Designing a minibinder against an Ap4A hydrolase

The target was an actinomycete diadenosine tetraphosphate (Ap4A) hydrolase of the HIT family, or possibly one domain of it.

Target sequence: MANTSGDDCWFCADDRGADAPPGGWLYEDEHWRAGHAPPQFGPAGLVVLESRRHVLDVSELDPAEAAGYGPVLGRLTGAVKGVTGAPRVYTWASAAHTPHLHVWVLPWTPDQPVGPAFLARTHRYACTAREAEETAAAVRAVLDGGPA

Starting minibinder, 73 residues: QRERVLDVLDAVFDAADDGEGFIDFLESLAGSEDYRDFSEAMEEVDIEEIVKILLEYFEERGDERVVEILRRV

This is the structural model for those sequences.
Amino acid sequence: MANTSGDDCWFCADDRGADAPPGGWLYEDEHWRAGHAPPQFGPAGLVVLESRRHVLDVSELDPAEAAGYGPVLGRLTGAVKGVTGAPRVYTWASAAHTPHLHVWVLPWTPDQPVGPAFLARTHRYACTAREAEETAAAVRAVLDGGPA
Amino acid sequence: QRERVLDVLDAVFDAADDGEGFIDFLESLAGSEDYRDFSEAMEEVDIEEIVKILLEYFEERGDERVVEILRRV
């Protein structure tokens, strides 16, 4: 029996404190928020879309959450693609360790491996803290309708 | 040096059971002191600390192949 709660869930925390996304949250609404991943995780433009509510996966979304999921993910993916120039953007989600829905948005360029090999080696493409912050600001500006 | 750290991570996550990737490992550390310790160790290129944290994680998972790799570093 799974007795999962949000009490110890990092994704459920309202305030991440020192673990706040580089450059701050780049998207927020009632159900969703997104932030740039830590720079050591992978390339500039690596973004995490998180559900606010503690749900395991998309099957547990209520109708309002589900209605917003596709539009938010689409806007986020498009902004990342536009800012980074990446010809492809991967979306990837796993419930293996963390039972709180989050979706990785990973910009991919041809000098990087394809598919699972890329996911296994994103550390090879780590960015700097400054690059993460600048990219986050650029993505936020696109999502807010600011200049490109 | 930084390239040796990256080579160790490649070897670990190429060998990890169940397709465990680098991002999965970092997610497992989220919200803990180990997360910050690992992030700092990566930035400082502190290979001894990186290996220590990885070893603790993979020993607890019972991943004998990865543990063997880490003990040779």

The site included the target's helical residues W10, F11, P39 to F41 and L119 to R124, strand residue W104, and loop residues D19, P38, L46, H97 and T98. All structures and binding effects here were a model's plausible guesses, computed rather than measured. Substitutions were made in the best binder so far, called the baseline.

Design 1. F22P/I23L/E27H changed helix 2 of the starting binder, which had no reliable placement from which to read contacts. Judged against that baseline, the substitutions conferred greatly improved predicted binding. P22 now rested on target A120 and H123, and L23 on target F41, W104 and T122. H27 met target W10, F11, F41 and W104 and hydrogen-bonded to target T98. Removing an acid from this aromatic patch may have helped, but no substitution was tested alone. This became the baseline.

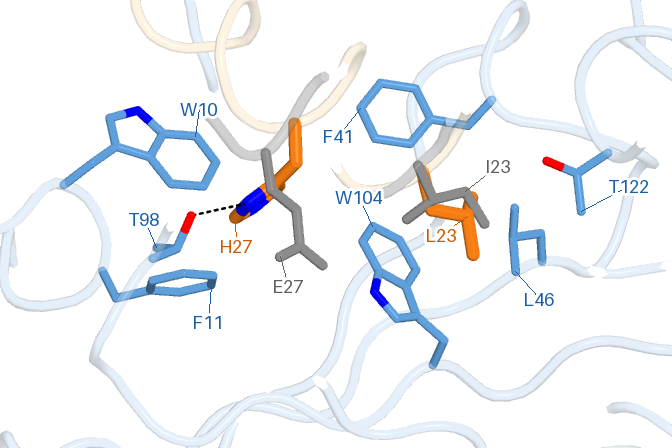
E27H and I23L near target W10, F11, F41, T98, W104 and T122, with old side chains gray, new ones orange and target residues blue. The close-ups each come from a single predicted structure, whose polar contacts are dashed; the text follows the consensus of the predictions, so the two can differ.

Design 2. P22V replaced the proline lying against target A120 and H123. According to the model, it sharply decreased binding. The binder could no longer be placed reliably. Since valine is also small and nonpolar, proline's ring shape or backbone restraint probably mattered.

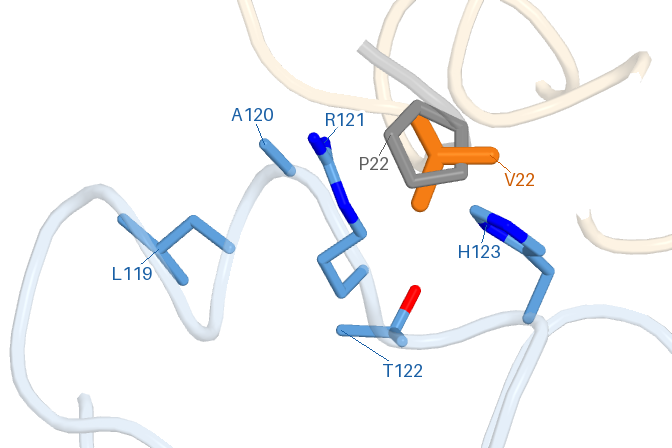
P22V beside target L119 to H123.

Design 3. A30Q/R36S/R61K altered a loop alanine touching target W10, a helix 3 arginine with no steady contact, and a helix 4 arginine grazing target H97. The variant was predicted to be a much stronger binder. Q30 reached both W10 and F41 of the target, while S36 and K61 added no contacts. Glutamine's longer reach was a plausible cause, though it was not isolated. All three were carried forward.

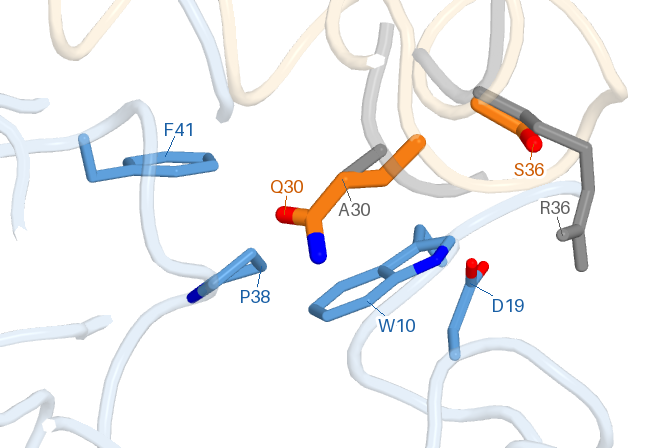
A30Q and R36S with target W10, D19, P38 and F41.

Design 4. G19T/L23F/Q30Y changed a glycine with no steady partner, the leucine against target F41, W104 and T122, and the glutamine against target W10 and F41. I'd call it a loser for predicted binding, by a wide margin. No dependable pose emerged. The larger rings may have crowded the aromatic patch, or the loop may have needed glycine's flexibility.

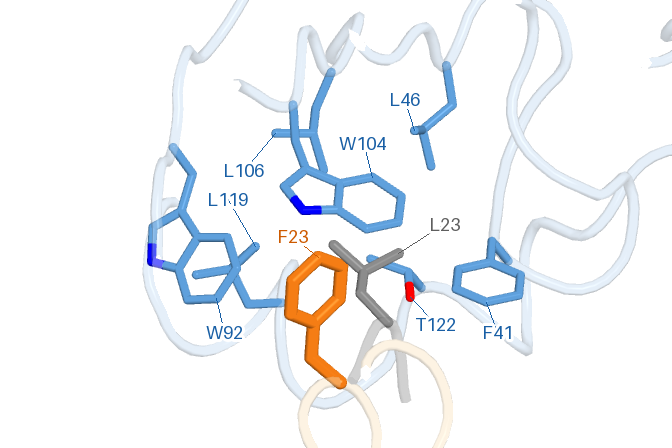
L23F among target F41, L46, W92, W104 and T122.

Design 5. L9K/D10E/D24N replaced L9, against target H123, and D24, against target H97, along with D10, which formed salt bridges to target R121 and R124 and a hydrogen bond to target H123. Modeling suggested that the binder lost much of its affinity. Its placement became uncertain. Lysine near the target's arginines, or a longer acid in that polar network, could have been responsible.

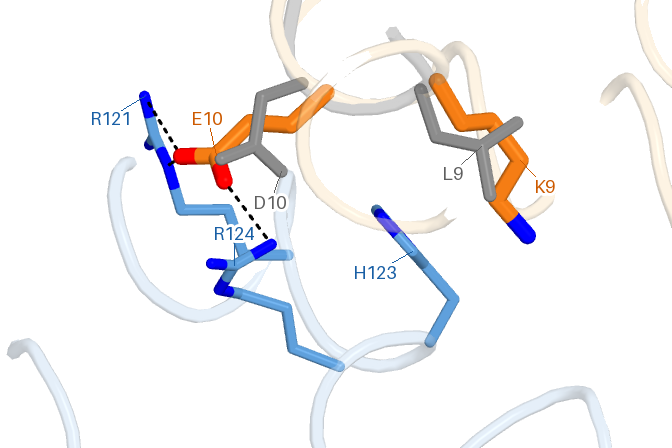
D10E and L9K beside target R121, H123 and R124.

Design 6. G19D/D24E/Y35M changed the contact-free glycine, the aspartate on target H97, and a helix 3 tyrosine that lay across target P38, Q40 and F41 and hydrogen-bonded to the Q40 backbone. With these, the binder was expected to grip far worse. E24 gained hydrogen bonds to target H102 and W104, but M35 lost target P38 and the backbone bond, and binder D19 found no partner. The missing tyrosine ring and hydroxyl perhaps outweighed the gains.

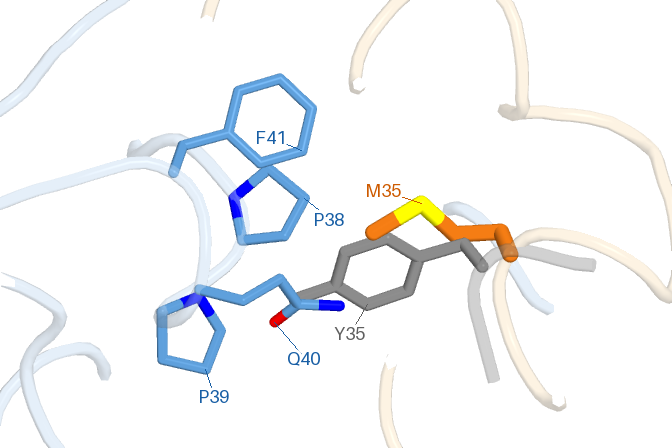
Y35M beside target P38 to F41.

Design 7. G21T replaced a loop glycine with no steady target contact. Against the baseline, it conferred diminished predicted binding. T21 only brushed target L119, while binder F13 lost target H123 and binder L23 lost target T122. A branched residue just before the proline may have shifted the turn into helix 2.

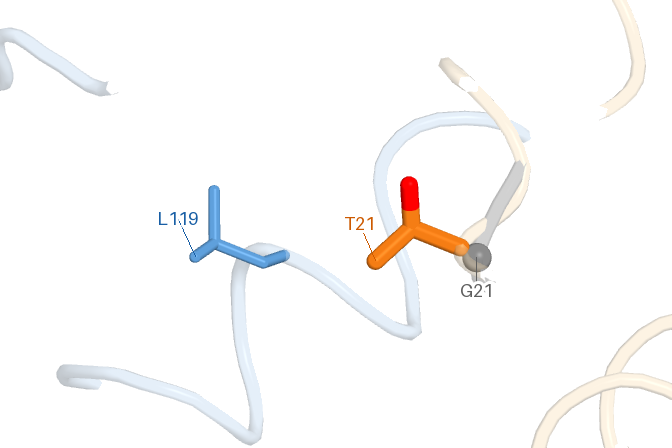
G21T near target L119.

Design 8. H27T replaced the histidine touching target W10, F11, F41 and T98. According to the model, it increased binding. T27 kept only target F11 and T98, and binder L26 lost target Q40. The contacts did not explain the gain, though a compact side chain may have fitted more comfortably. T27 joined the baseline.

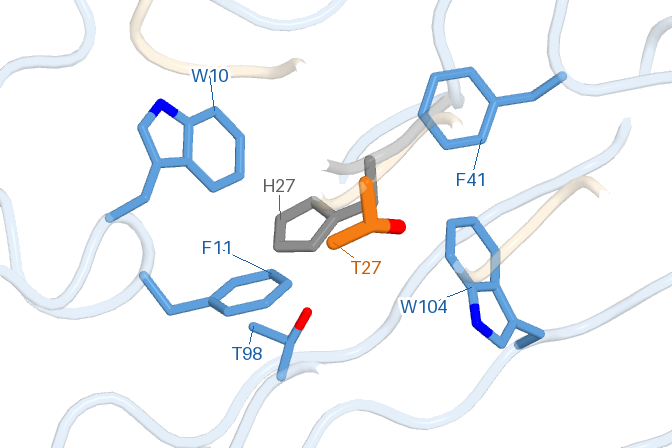
H27T among target W10, F11, F41, T98 and W104.

Design 9. M42F changed a helix 3 methionine resting on target Q40. The variant was predicted to be a weaker binder. F42 also reached target A126, and binder Y35 and S39 formed new hydrogen bonds to target Q40, but Y35 lost its packing and backbone bond there. The rigid ring may have disturbed the tyrosine's seating.

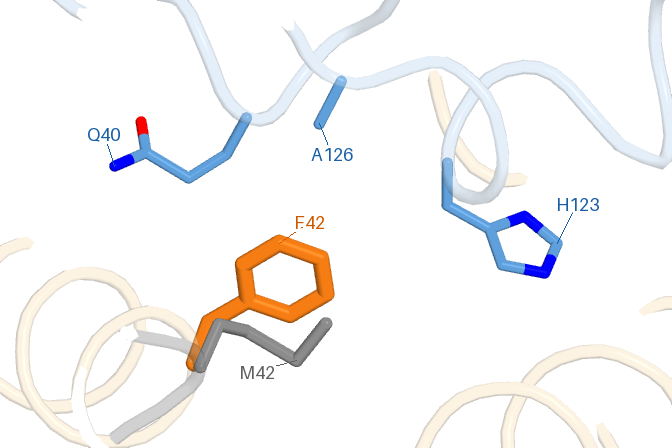
M42F with target Q40, H123 and A126.

Design 10. E20I/D24E/M42F altered two acids against target H97 and the methionine on target Q40. On the prediction, I'd call it a heavy loser for binding. No reliable pose remained. Because M42F alone had cost less, the changes near target H97 probably added to the damage.

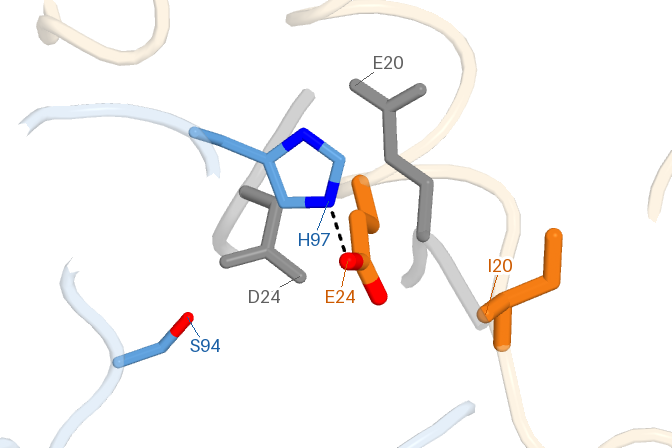
D24E and E20I near target S94 and H97.

Design 11. L23M/T27P/Q30K changed the leucine on target F41, W104 and T122, the threonine on target F11 and T98, and the glutamine on target W10 and F41. Modeling suggested a large loss of affinity. M23 traded target F41 for L46 and W92, P27 moved to target F41 and W104, and K30 kept only target W10. Binder Y35 lost its hold on target Q40. Proline within helix 2 may have distorted it, since proline cannot donate a backbone hydrogen bond.

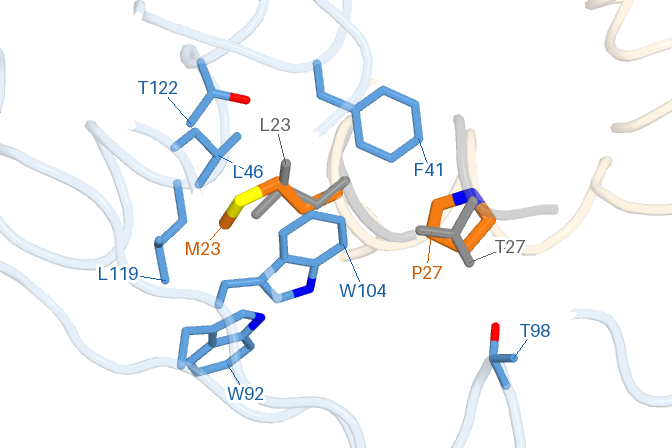
L23M and T27P among target F41, L46, W92, T98, W104 and T122.

Design 12. F13M/E20M/Y35E replaced the phenylalanine on target H123, the glutamate on target H97, and the tyrosine on target P38, Q40 and F41. The modeled grip was far worse. M20 still touched target H97, but M13 had no steady partner, and E35 gave up the tyrosine's contacts and sat near target D19. Lost packing and repulsion between the acids likely contributed.

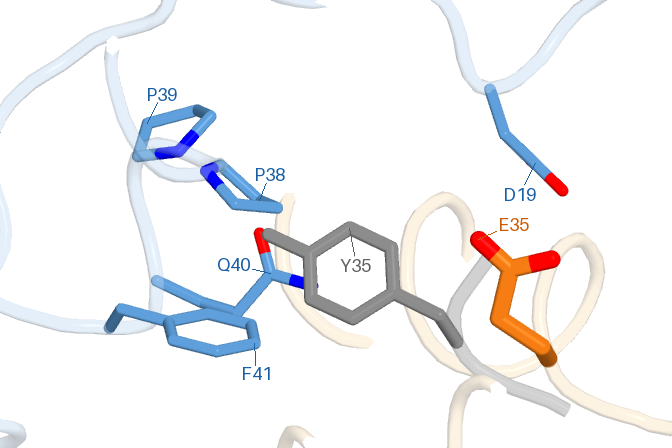
Y35E with target D19 and P38 to F41.

Design 13. Q30E put a charge on the residue touching target W10 and F41. Judged against the baseline, it conferred greatly diminished predicted binding. E30 kept only target W10. Binder L6 gained target H123, but binder F13 and D24 lost their packing and binder Y35 its backbone bond. Since the two side chains are nearly the same size, charge beside the aromatic rings was the likely problem.

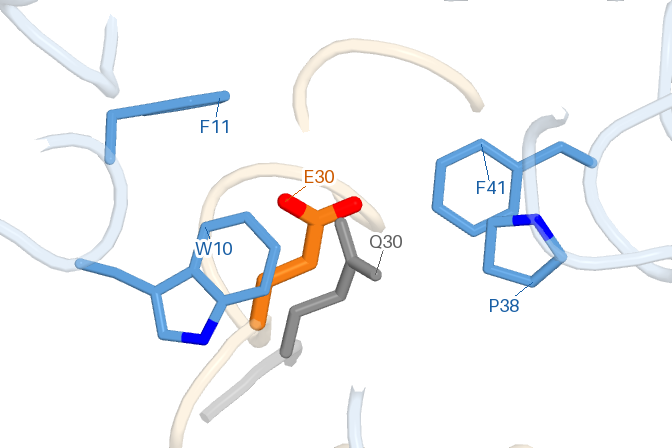
Q30E near target W10, F11, P38 and F41.

Design 14. D17S changed a loop aspartate that just grazed target H97. According to the model, it greatly decreased binding. S17 grazed the same residue, so its own contacts offered no explanation. Binder E20 left target H97 to hydrogen-bond with target S94, binder D24 bonded to the target backbone at A96 and H97, and binder Y35 lost its hold on target Q40. The aspartate may have helped shape the loop.

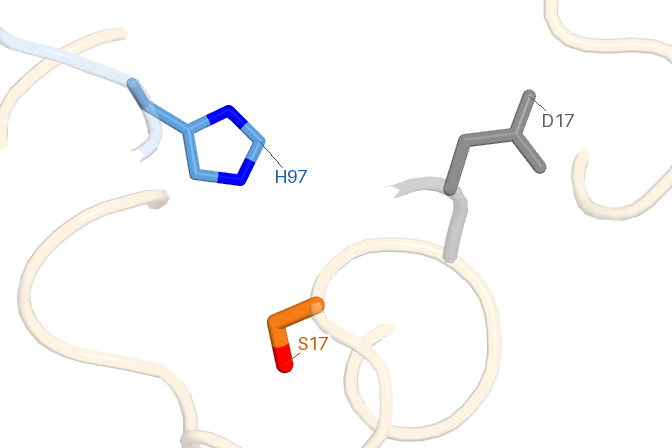
D17S near target H97, with the old binder laid onto the new pose.

Design 15. L6F/L26E/G31N replaced leucines on target R124 and F41, respectively, and a glycine with a backbone hydrogen bond to target D19. The variant was predicted to be a much weaker binder. It had no trustworthy placement. An acid against target F41 was a likely liability, though the other substitutions could have contributed.

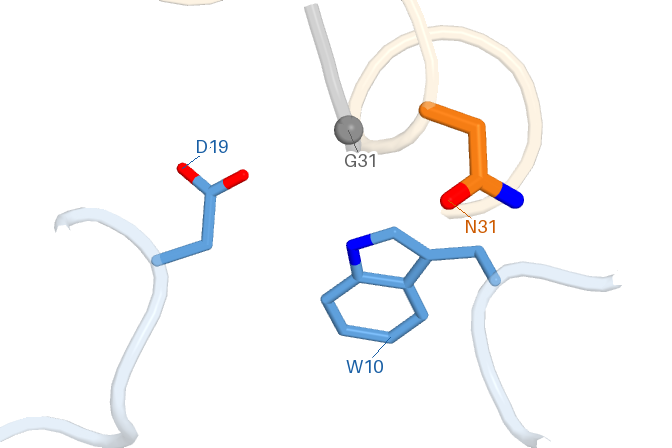
G31N near target W10 and D19, with the variant laid onto the earlier design's pose.

Design 16. L6F/D14N/K61S changed the leucine on target R124, an aspartate salt-bridged to target R121, and the lysine brushing target H97. I'd call it a big loser for computed binding. F6 added target H123, but N14 scarcely reached target R121, S61 had no steady contact, and binder Y35 lost its backbone bond. Removing the salt bridge plausibly explained part of the decline.

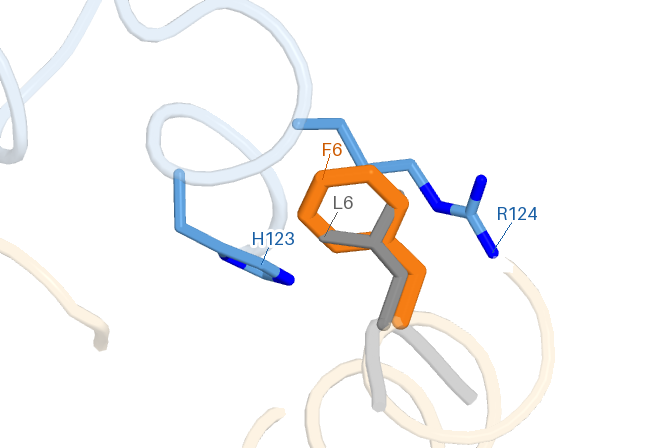
L6F beside target H123 and R124.

Design 17. L23D replaced the leucine nestled among target F41, W104 and T122. Modeling suggested that the binder lost a great deal of affinity. No credible pose survived, probably because burying a charge in this largely nonpolar pocket was too costly.

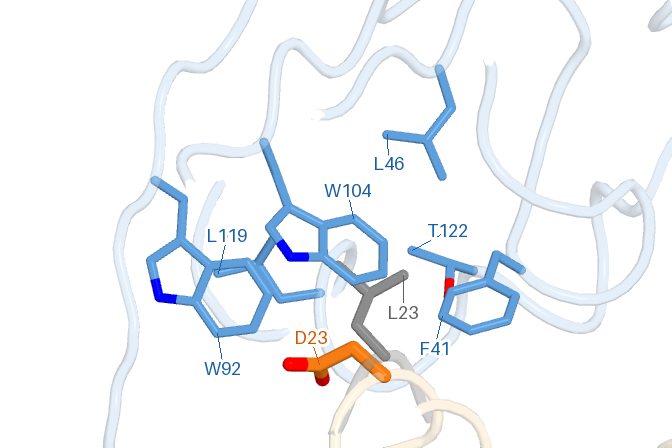
L23D among target F41, L46, W92, W104, L119 and T122.

Design 18. E20I changed only the loop glutamate against target H97. With it, the binder was predicted to grip worse. I20 kept that contact, binder D24 gained a hydrogen bond to target H97, and binder L6 reached target H123. However, binder Y35 lost its packing and backbone bond at target Q40, suggesting an unfavorable shift across the interface.

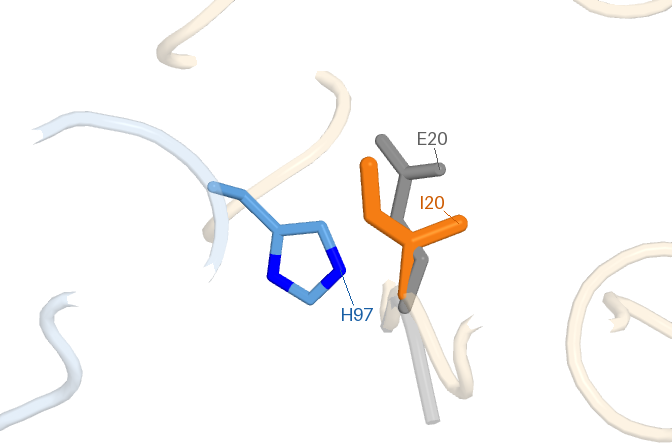
E20I beside target H97.

The best overall was design 8, carrying F22P/I23L/E27T/A30Q/R36S/R61K. It had a confidently modeled interface and was predicted to bind far better than the start.

Final sequence: QRERVLDVLDAVFDAADDGEGPLDFLTSLQGSEDYSDFSEAMEEVDIEEIVKILLEYFEEKGDERVVEILRRV

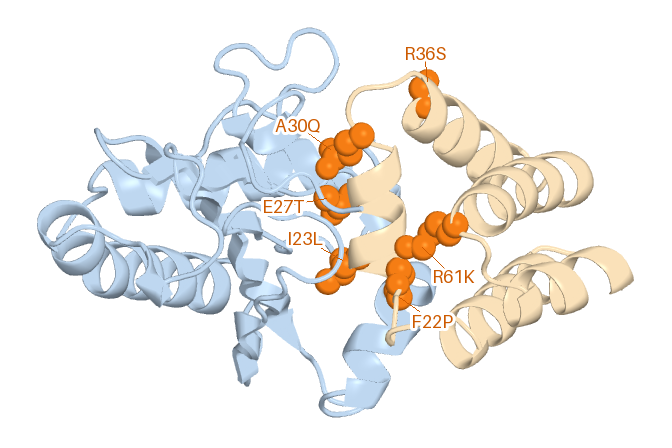
The final complex, with the target pale blue, the binder pale orange and side chains that differ from the start as orange spheres.

The predictions favored a binder with proline at 22 against target A120 and H123, leucines at 23 and 26 around target F41, compact threonine at 27 by target F11 and T98, and neutral glutamine at 30 across target W10 and F41. They also favored tyrosine at 35, whose bond to the target Q40 backbone vanished in many poorer designs. In helix 1, the preferred binder set acids at 3, 7, 10 and 14 against the target's R121 and R124 pair, and nonpolar residues at 9 and 13 against target H123, although none of these was tested alone.

The predictions disfavored acids at binder positions 23 and 30, valine at 22, phenylalanine at 42, and the loop substitutions D17S, E20I and G21T. Extra contacts were no guarantee of better predicted binding, particularly when existing ones were displaced.